User: The target is the putative mRNA interferase YoeB: MSQKTKLQNKKAATENAQVSFTTIGWEDFEHWRASDTKIHAEICRLIGECMRTPFEGLGKPEPLKGDLSGYWSRRITKEHRFVYYFSAGMLTVIACRYHY
The starting nanobody is: QVQLVETGGGLVQAGGSLRLSCAASGRSVSDLVIAWFRQAPGTEREFVALIRLMNITKYADSVKGRFVISRDNDKNMAYLQMNSLKSEDTAIYYCGATLGILKNGLRKPEDFDYWGQGTQVTVSS

Co-folded model of the target and the binder:
């Protein structure tokens, strides 16, 4: 199996995942892709973890409270949080830069 | 950069219903926290309801169970359905918006960056 075919198969599998981004979430994600590949890779790892186990596992997931109740957070770094919403098999990335 | 226009105000008898609309432009309502505030003569603009991303809603105690905030991302609209109206609900109703989607509170007019011109709701006894 060629490298091109393996990449195409991986891309197709990714396209079948139910992941969406808010505009702010996508802007944050693109910021990291361009500026810090390690943080970008950690965010990708957290996305995969959320799809496998939305409320447990990597990054010390915790529900947000008060006015933000309904959202969840996982740790990217000391300074940055991965804020998301998960319902009905769909992950929505709300924001992934800065600490709220 | 965000413009908001309220419509749907008018005169209604106590116990009646009215639906306010907030048309947004310049930005998708799916990127915003949208709120309704109201102001009666001689009072400060007070919080009524807000809707956050993923349709998380909050209401002032005075309107819980009677008012429903919603939005339609395809039409870029937010709505306030007002049921069981009382004379105390008479006010100018304002639609406000902010990009501060992870800010707590959002109960004061200064928490919102964009505002419409308002629409009058008058509830007669």
């Amino acid at each position: 199996m060629s490298q091109k075919t393996k990449l195409q198969n991986k891309k197709a599998a990714t396209e079948n995942a139910q992941v969406s981004f808010t505009t702010i979430g996508w802007e944050d994600f693109e910021h990291w892709r361009a500026s810090d590949t390690k943080i970008h890779a950690e965010i990708c790892r957290l996305i995969g973890e959320c799809m496998r186990t939305p409320f447990e596992g990597l990054g010390k997931p915790e529900p947000l409270k008060g006015d933000l109740s309904g959202y969840w957070s996982r740790r990217i770094t000391k300074e940055h949080r991965f804020v998301y919403y998960f319902s009905a098999g769909m992950l929505t990335v709300i924001a992934c830069r800065y600490h709220y | 950069q965000v413009q908001l226009v309220e419509t749907g105000g008018g005169l209604v008898q106590a116990g009646g219903s009215l639906r306010l609309s907030c048309a947004a432009s310049g930005r998708s309502v799916s990127d915003l926290v949208i709120a309704w505030f109201r102001q009666a003569p001689g009072t400060e603009r007070e919080f009524v309801a807000l809707i956050r991303l993923m349709n998380i809603t909050k209401y002032a105690d005075s309107v819980k169970g009677r008012f429903v905030i919603s939005r339609d991302n395809d039409k870029n609209m937010a709505y306030l359905q007002m049921n069981s109206l009382k004379s105390e609900d008479t006010a100018i109703y304002y639609c406000g918006a902010t990009l501060g989607i992870l800010k707590n509170g959002l109960r004061k007019p200064e928490d919102f960056d964009y505002w419409g011109q308002g629409t009058q709701v008058t509830v007669s006894s």
How does it sit?

Expert: Numbering sequentially along each chain, CDR1's D31 hydrogen-bonds to target T23. CDR2's L53, M54 and I56 gather around target Y71, while CDR3's I101 meets target I24 and L102 lies against target Y71, V83 and Y100. Binder R52, K58, G105 and R107 surround target D67. All structures and outcomes here are computed, not measured.

User: In the first trial, is binding lost with L53→T and L102→F?

Expert: Yes, predicted binding declines. T53 keeps its backbone hydrogen bond to target Y71 but leaves T22. The bulkier F102 trades target Y71 for I94 and A95. Either replacement could be responsible.

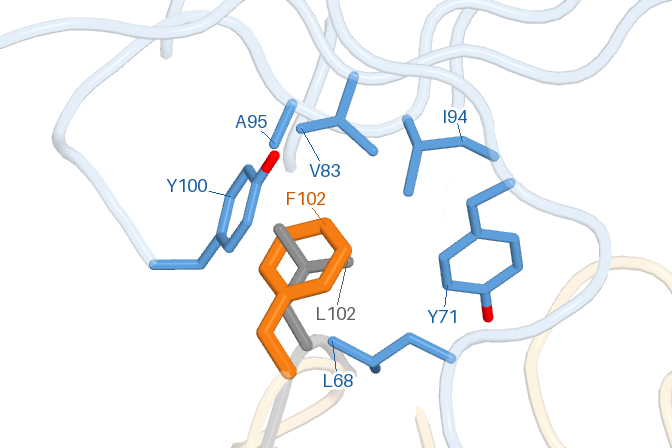
Close-up of L102→F near target Y71, V83, I94 and Y100, with the old side chain gray, the new orange and target residues blue. In every panel, a dashed line is a polar contact in that particular model; some don't hold up in repeat predictions, and the text doesn't count them.

User: Evaluate L53→T with I101→V against the working design.

Expert: It probably matches it. T53's hydroxyl adds a hydrogen bond to target Y71, and the shorter V101 still reaches target I24. Threonine's tolerance here suggests phenylalanine caused the previous decline.

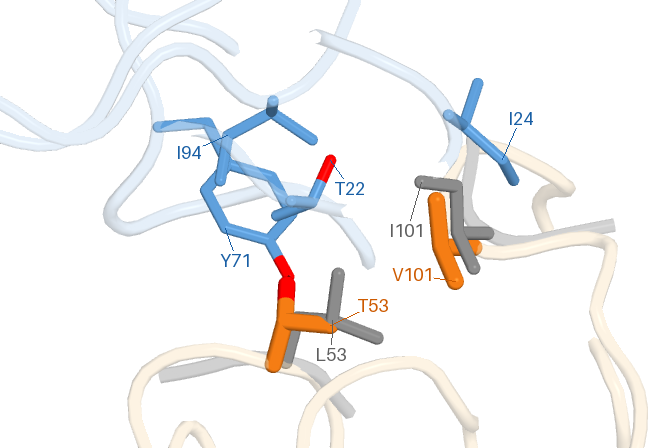
Close-up of I101→V and L53→T near target T22, I24 and Y71.

User: Which way does affinity move with R52→K and G105→I?

Expert: Downward, in the prediction. Both positions keep their hydrogen bonds to target D67, so the contacts don't explain it. Losing glycine's flexibility could strain CDR3, but neither replacement is isolated.

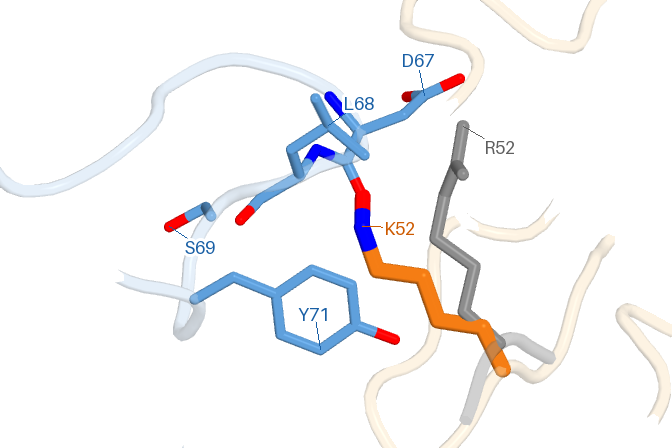
Close-up of R52→K near target D67 and L68.

User: Is M54→A favourable?

Expert: It is predicted to be neutral. Alanine keeps target Y85 but loses Y71 and T92. Binder L53 and L102 gain target I94, perhaps compensating.

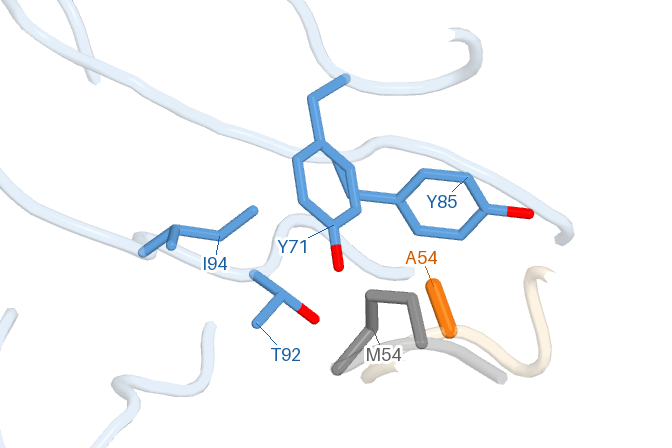
Close-up of M54→A near target Y71, Y85 and T92.

User: Is binding lost with K58→V?

Expert: No, predicted binding is preserved. Valine still touches target D67, suggesting this position needs no positive charge. Binder D31 loosens against target T23 without evident cost.

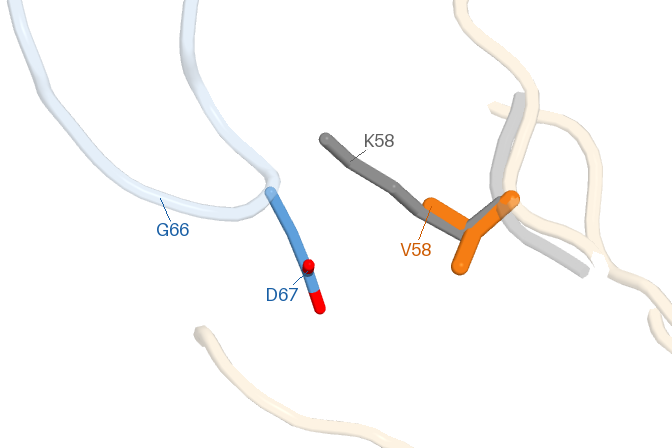
Close-up of K58→V near target G66 and D67.

User: How do R52→I and I56→P compare with the working design?

Expert: They probably underperform it. Isoleucine cannot make arginine's hydrogen bond to target D67's backbone, and proline leaves target G70 and Y71, only grazing S69. Binder N55 picks up D67, L68 and Y71, apparently not enough.

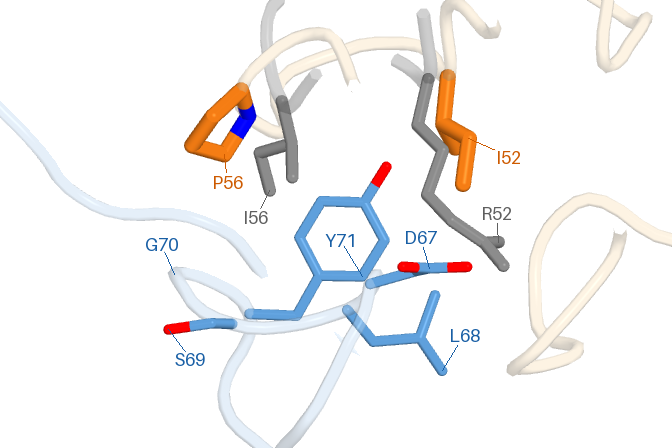
Close-up of R52→I and I56→P near target D67, G70 and Y71.

User: Where does affinity go with M54→G and L102→E?

Expert: Sharply downward, as modelled. No reliable arrangement emerges, so the new contacts are unknown. Glycine removes the side chain against target Y71, Y85 and T92, and glutamate would bring charge against V83 and Y100, plausibly a costly burial.

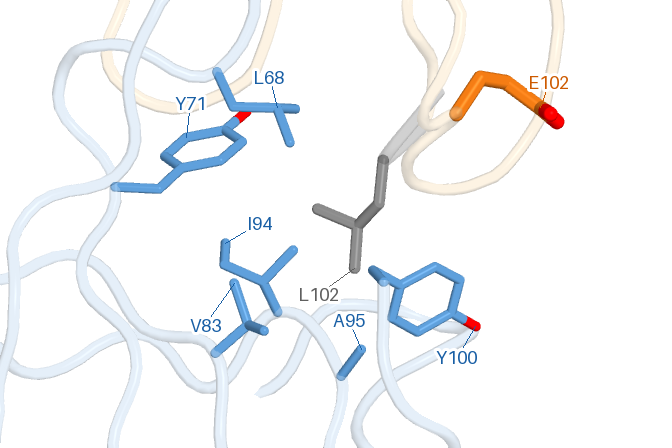
Close-up of L102→E near target Y71, V83 and Y100.

User: Are M54→V and I56→L favourable?

Expert: They are expected to be neutral. V54 loses target T92 and L56 loses G70, but both stay hydrophobic and against Y71, which may suffice. The working design remains the starting one.

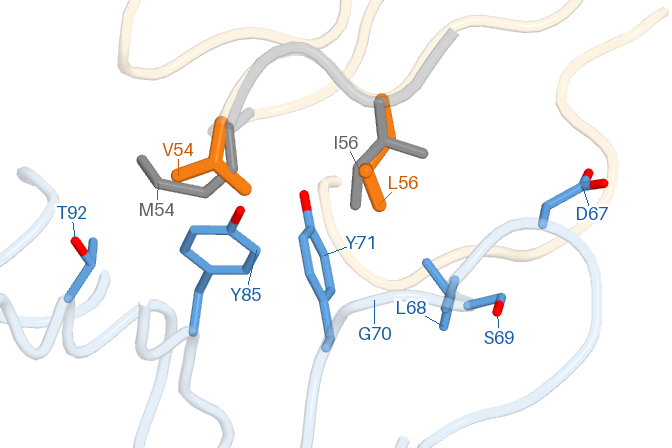
Close-up of M54→V and I56→L near target G70, Y71, Y85 and T92.

User: Is binding lost with I56→L and G100→D?

Expert: No, predicted binding improves, and both replacements enter the working design. L56 again keeps target Y71 without G70, and binder position 100 makes no lasting contact before or after. Aspartate might steady CDR3, but the contacts don't explain the gain, and neither replacement is tested alone.

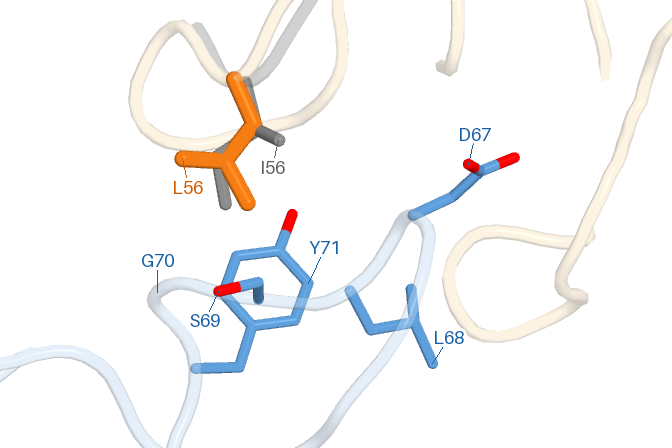
Close-up of I56→L near target G70 and Y71.

User: Evaluate M54→L with L56→V.

Expert: It probably underperforms the working design. L54 loses target T92, the shorter V56 leaves Y71 and merely brushes D67 and S69, and binder R52 loses target L68. Since losing T92 was tolerated earlier, position 56 is the likelier cause.

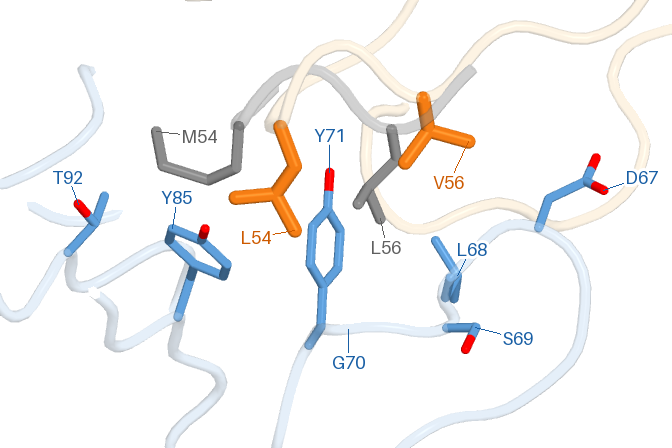
Close-up of M54→L and L56→V near target Y71, Y85 and T92.

User: Which direction does affinity take with L53→P?

Expert: Upward, by prediction, so proline joins the working design. It leaves target T22 but keeps the backbone hydrogen bond to Y71. Binder D31 now touches target T22, L56 reaches G70, and I101 reaches I94. Proline's ring may hold CDR2 in a shape that seats the whole interface better.

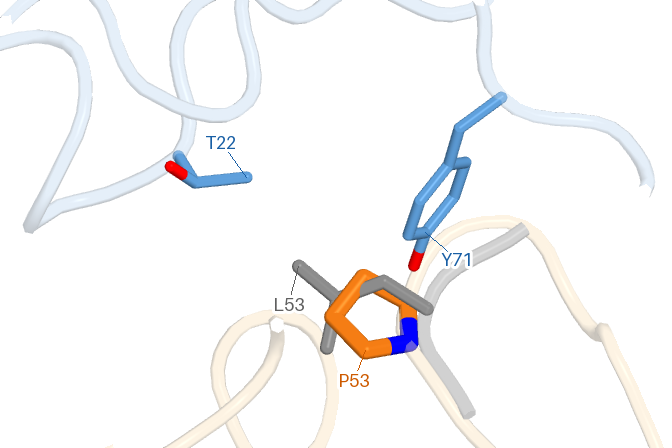
Close-up of L53→P near target T22 and Y71.

User: Is M54→A favourable on this background?

Expert: No, it is predicted to be unfavourable. Alanine retains target Y85 and T92 but loses Y71. Binder P53 gains target T22 and L56 gains L68, but the earlier gains at I94 don't recur. Tolerance for alanine seems to depend on the surrounding residues.

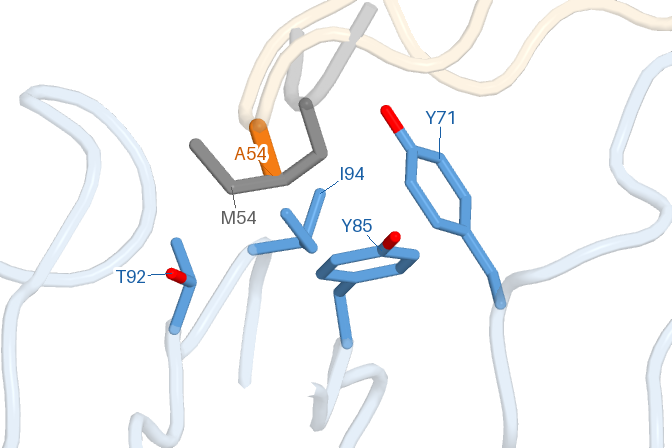
Close-up of M54→A near target Y71, Y85, T92 and I94.

User: Is binding lost with N55→D?

Expert: No, modelled binding holds. Neither residue touches the target consistently, so the added charge probably faces solvent.

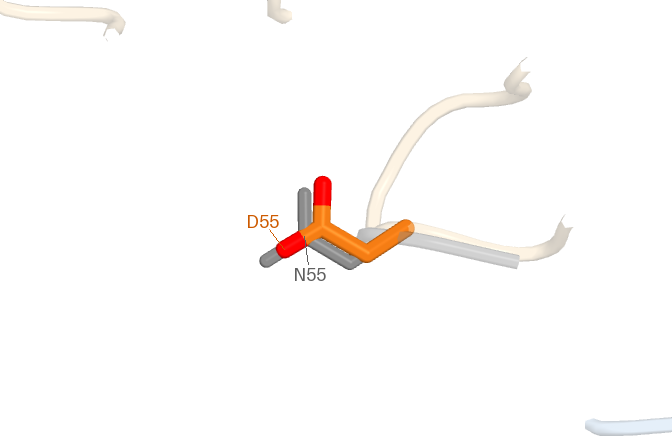
Close-up of N55→D, with no target residue near enough to be drawn.

User: How do P53→G and R107→I compare with the working design?

Expert: They probably fall short of it. Glycine keeps the backbone bond to target Y71, but binder D31 loses target T22 and L56 loses G70, contacts that arrived with proline. I107 gives up the salt bridge to target D67, though binder K58 forms one. Loop flexibility and lost charge could both contribute.

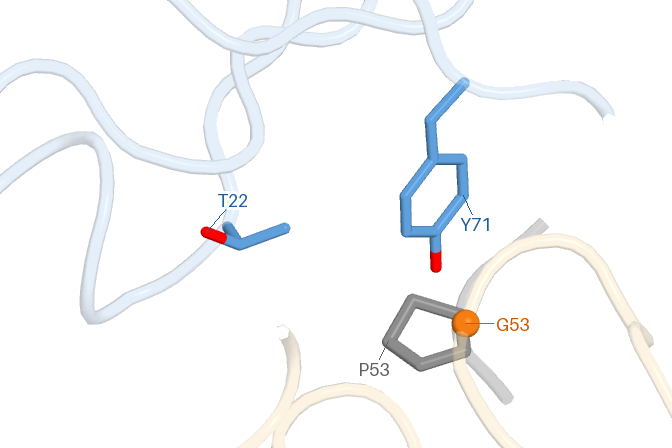
Close-up of P53→G near target T22 and Y71.

User: Which way does affinity move with D31→Y?

Expert: The prediction is downward. Aspartate hydrogen-bonds to both the side chain and backbone of target T23, at a helix's start, where a negative charge is well suited. Tyrosine abandons those bonds to lie against target F21 and T22, apparently a poor exchange.

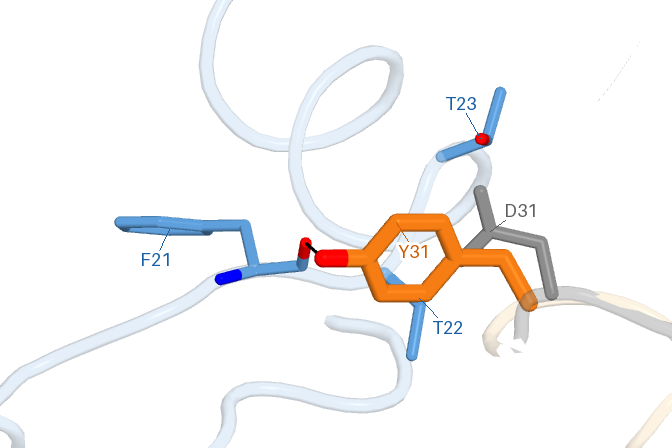
Close-up of D31→Y near target F21, T22 and T23.

User: Is R27→W favourable?

Expert: It comes out neutral in the prediction. Arginine only skims target T23 and E27. Tryptophan rests against T23, but this peripheral contact seems to add little.

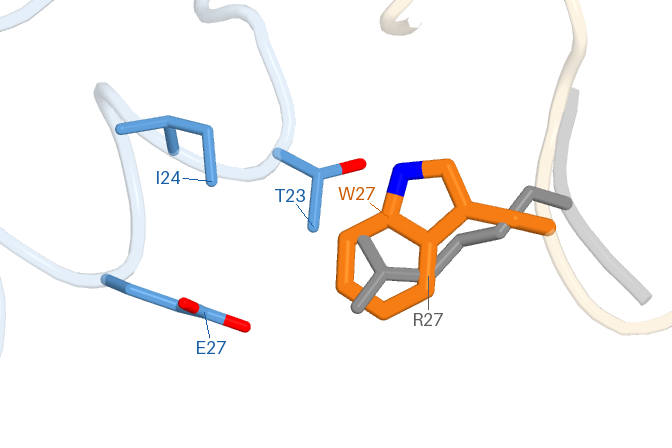
Close-up of R27→W near target T23, I24 and E27.

User: Which design is best overall, and what does this target want?

Expert: The working design with L53→P, I56→L and G100→D is predicted to bind far better than the start, with moderate confidence in its interface.
Its sequence is: QVQLVETGGGLVQAGGSLRLSCAASGRSVSDLVIAWFRQAPGTEREFVALIRPMNLTKYADSVKGRFVISRDNDKNMAYLQMNSLKSEDTAIYYCGATLDILKNGLRKPEDFDYWGQGTQVTVSS

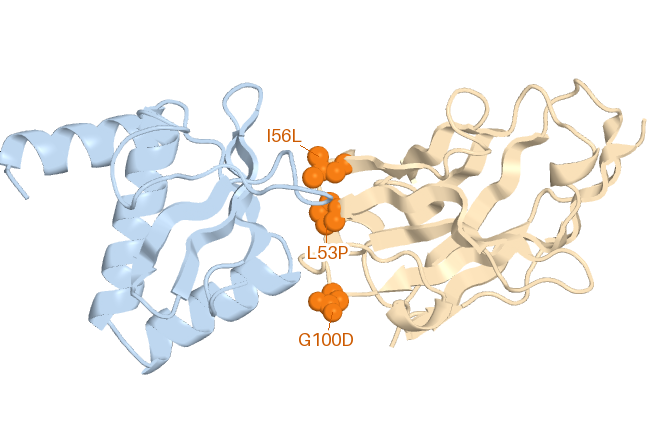
The whole final complex, with the target pale blue, the binder pale orange and side chains differing from the start as orange spheres.

The predictions favour hydrophobic side chains around target Y71: methionine at binder 54, also reaching Y85 and T92, leucine at 56, and leucine at 102, also covering V83, I94 and Y100. They favour proline at 53, its backbone bonded to Y71, and aspartate at 31 for target T23. Around target D67, they favour keeping binder R52, G105 and R107, although these were only changed in pairs, and binder D100 likewise has support only alongside L56. Binder positions 27, 55 and 58 look more permissive.

They argue against tyrosine at 31, alanine at 54 in the improved design and, on paired evidence, phenylalanine or glutamate at 102 and side chains at 56 that cannot reach target Y71.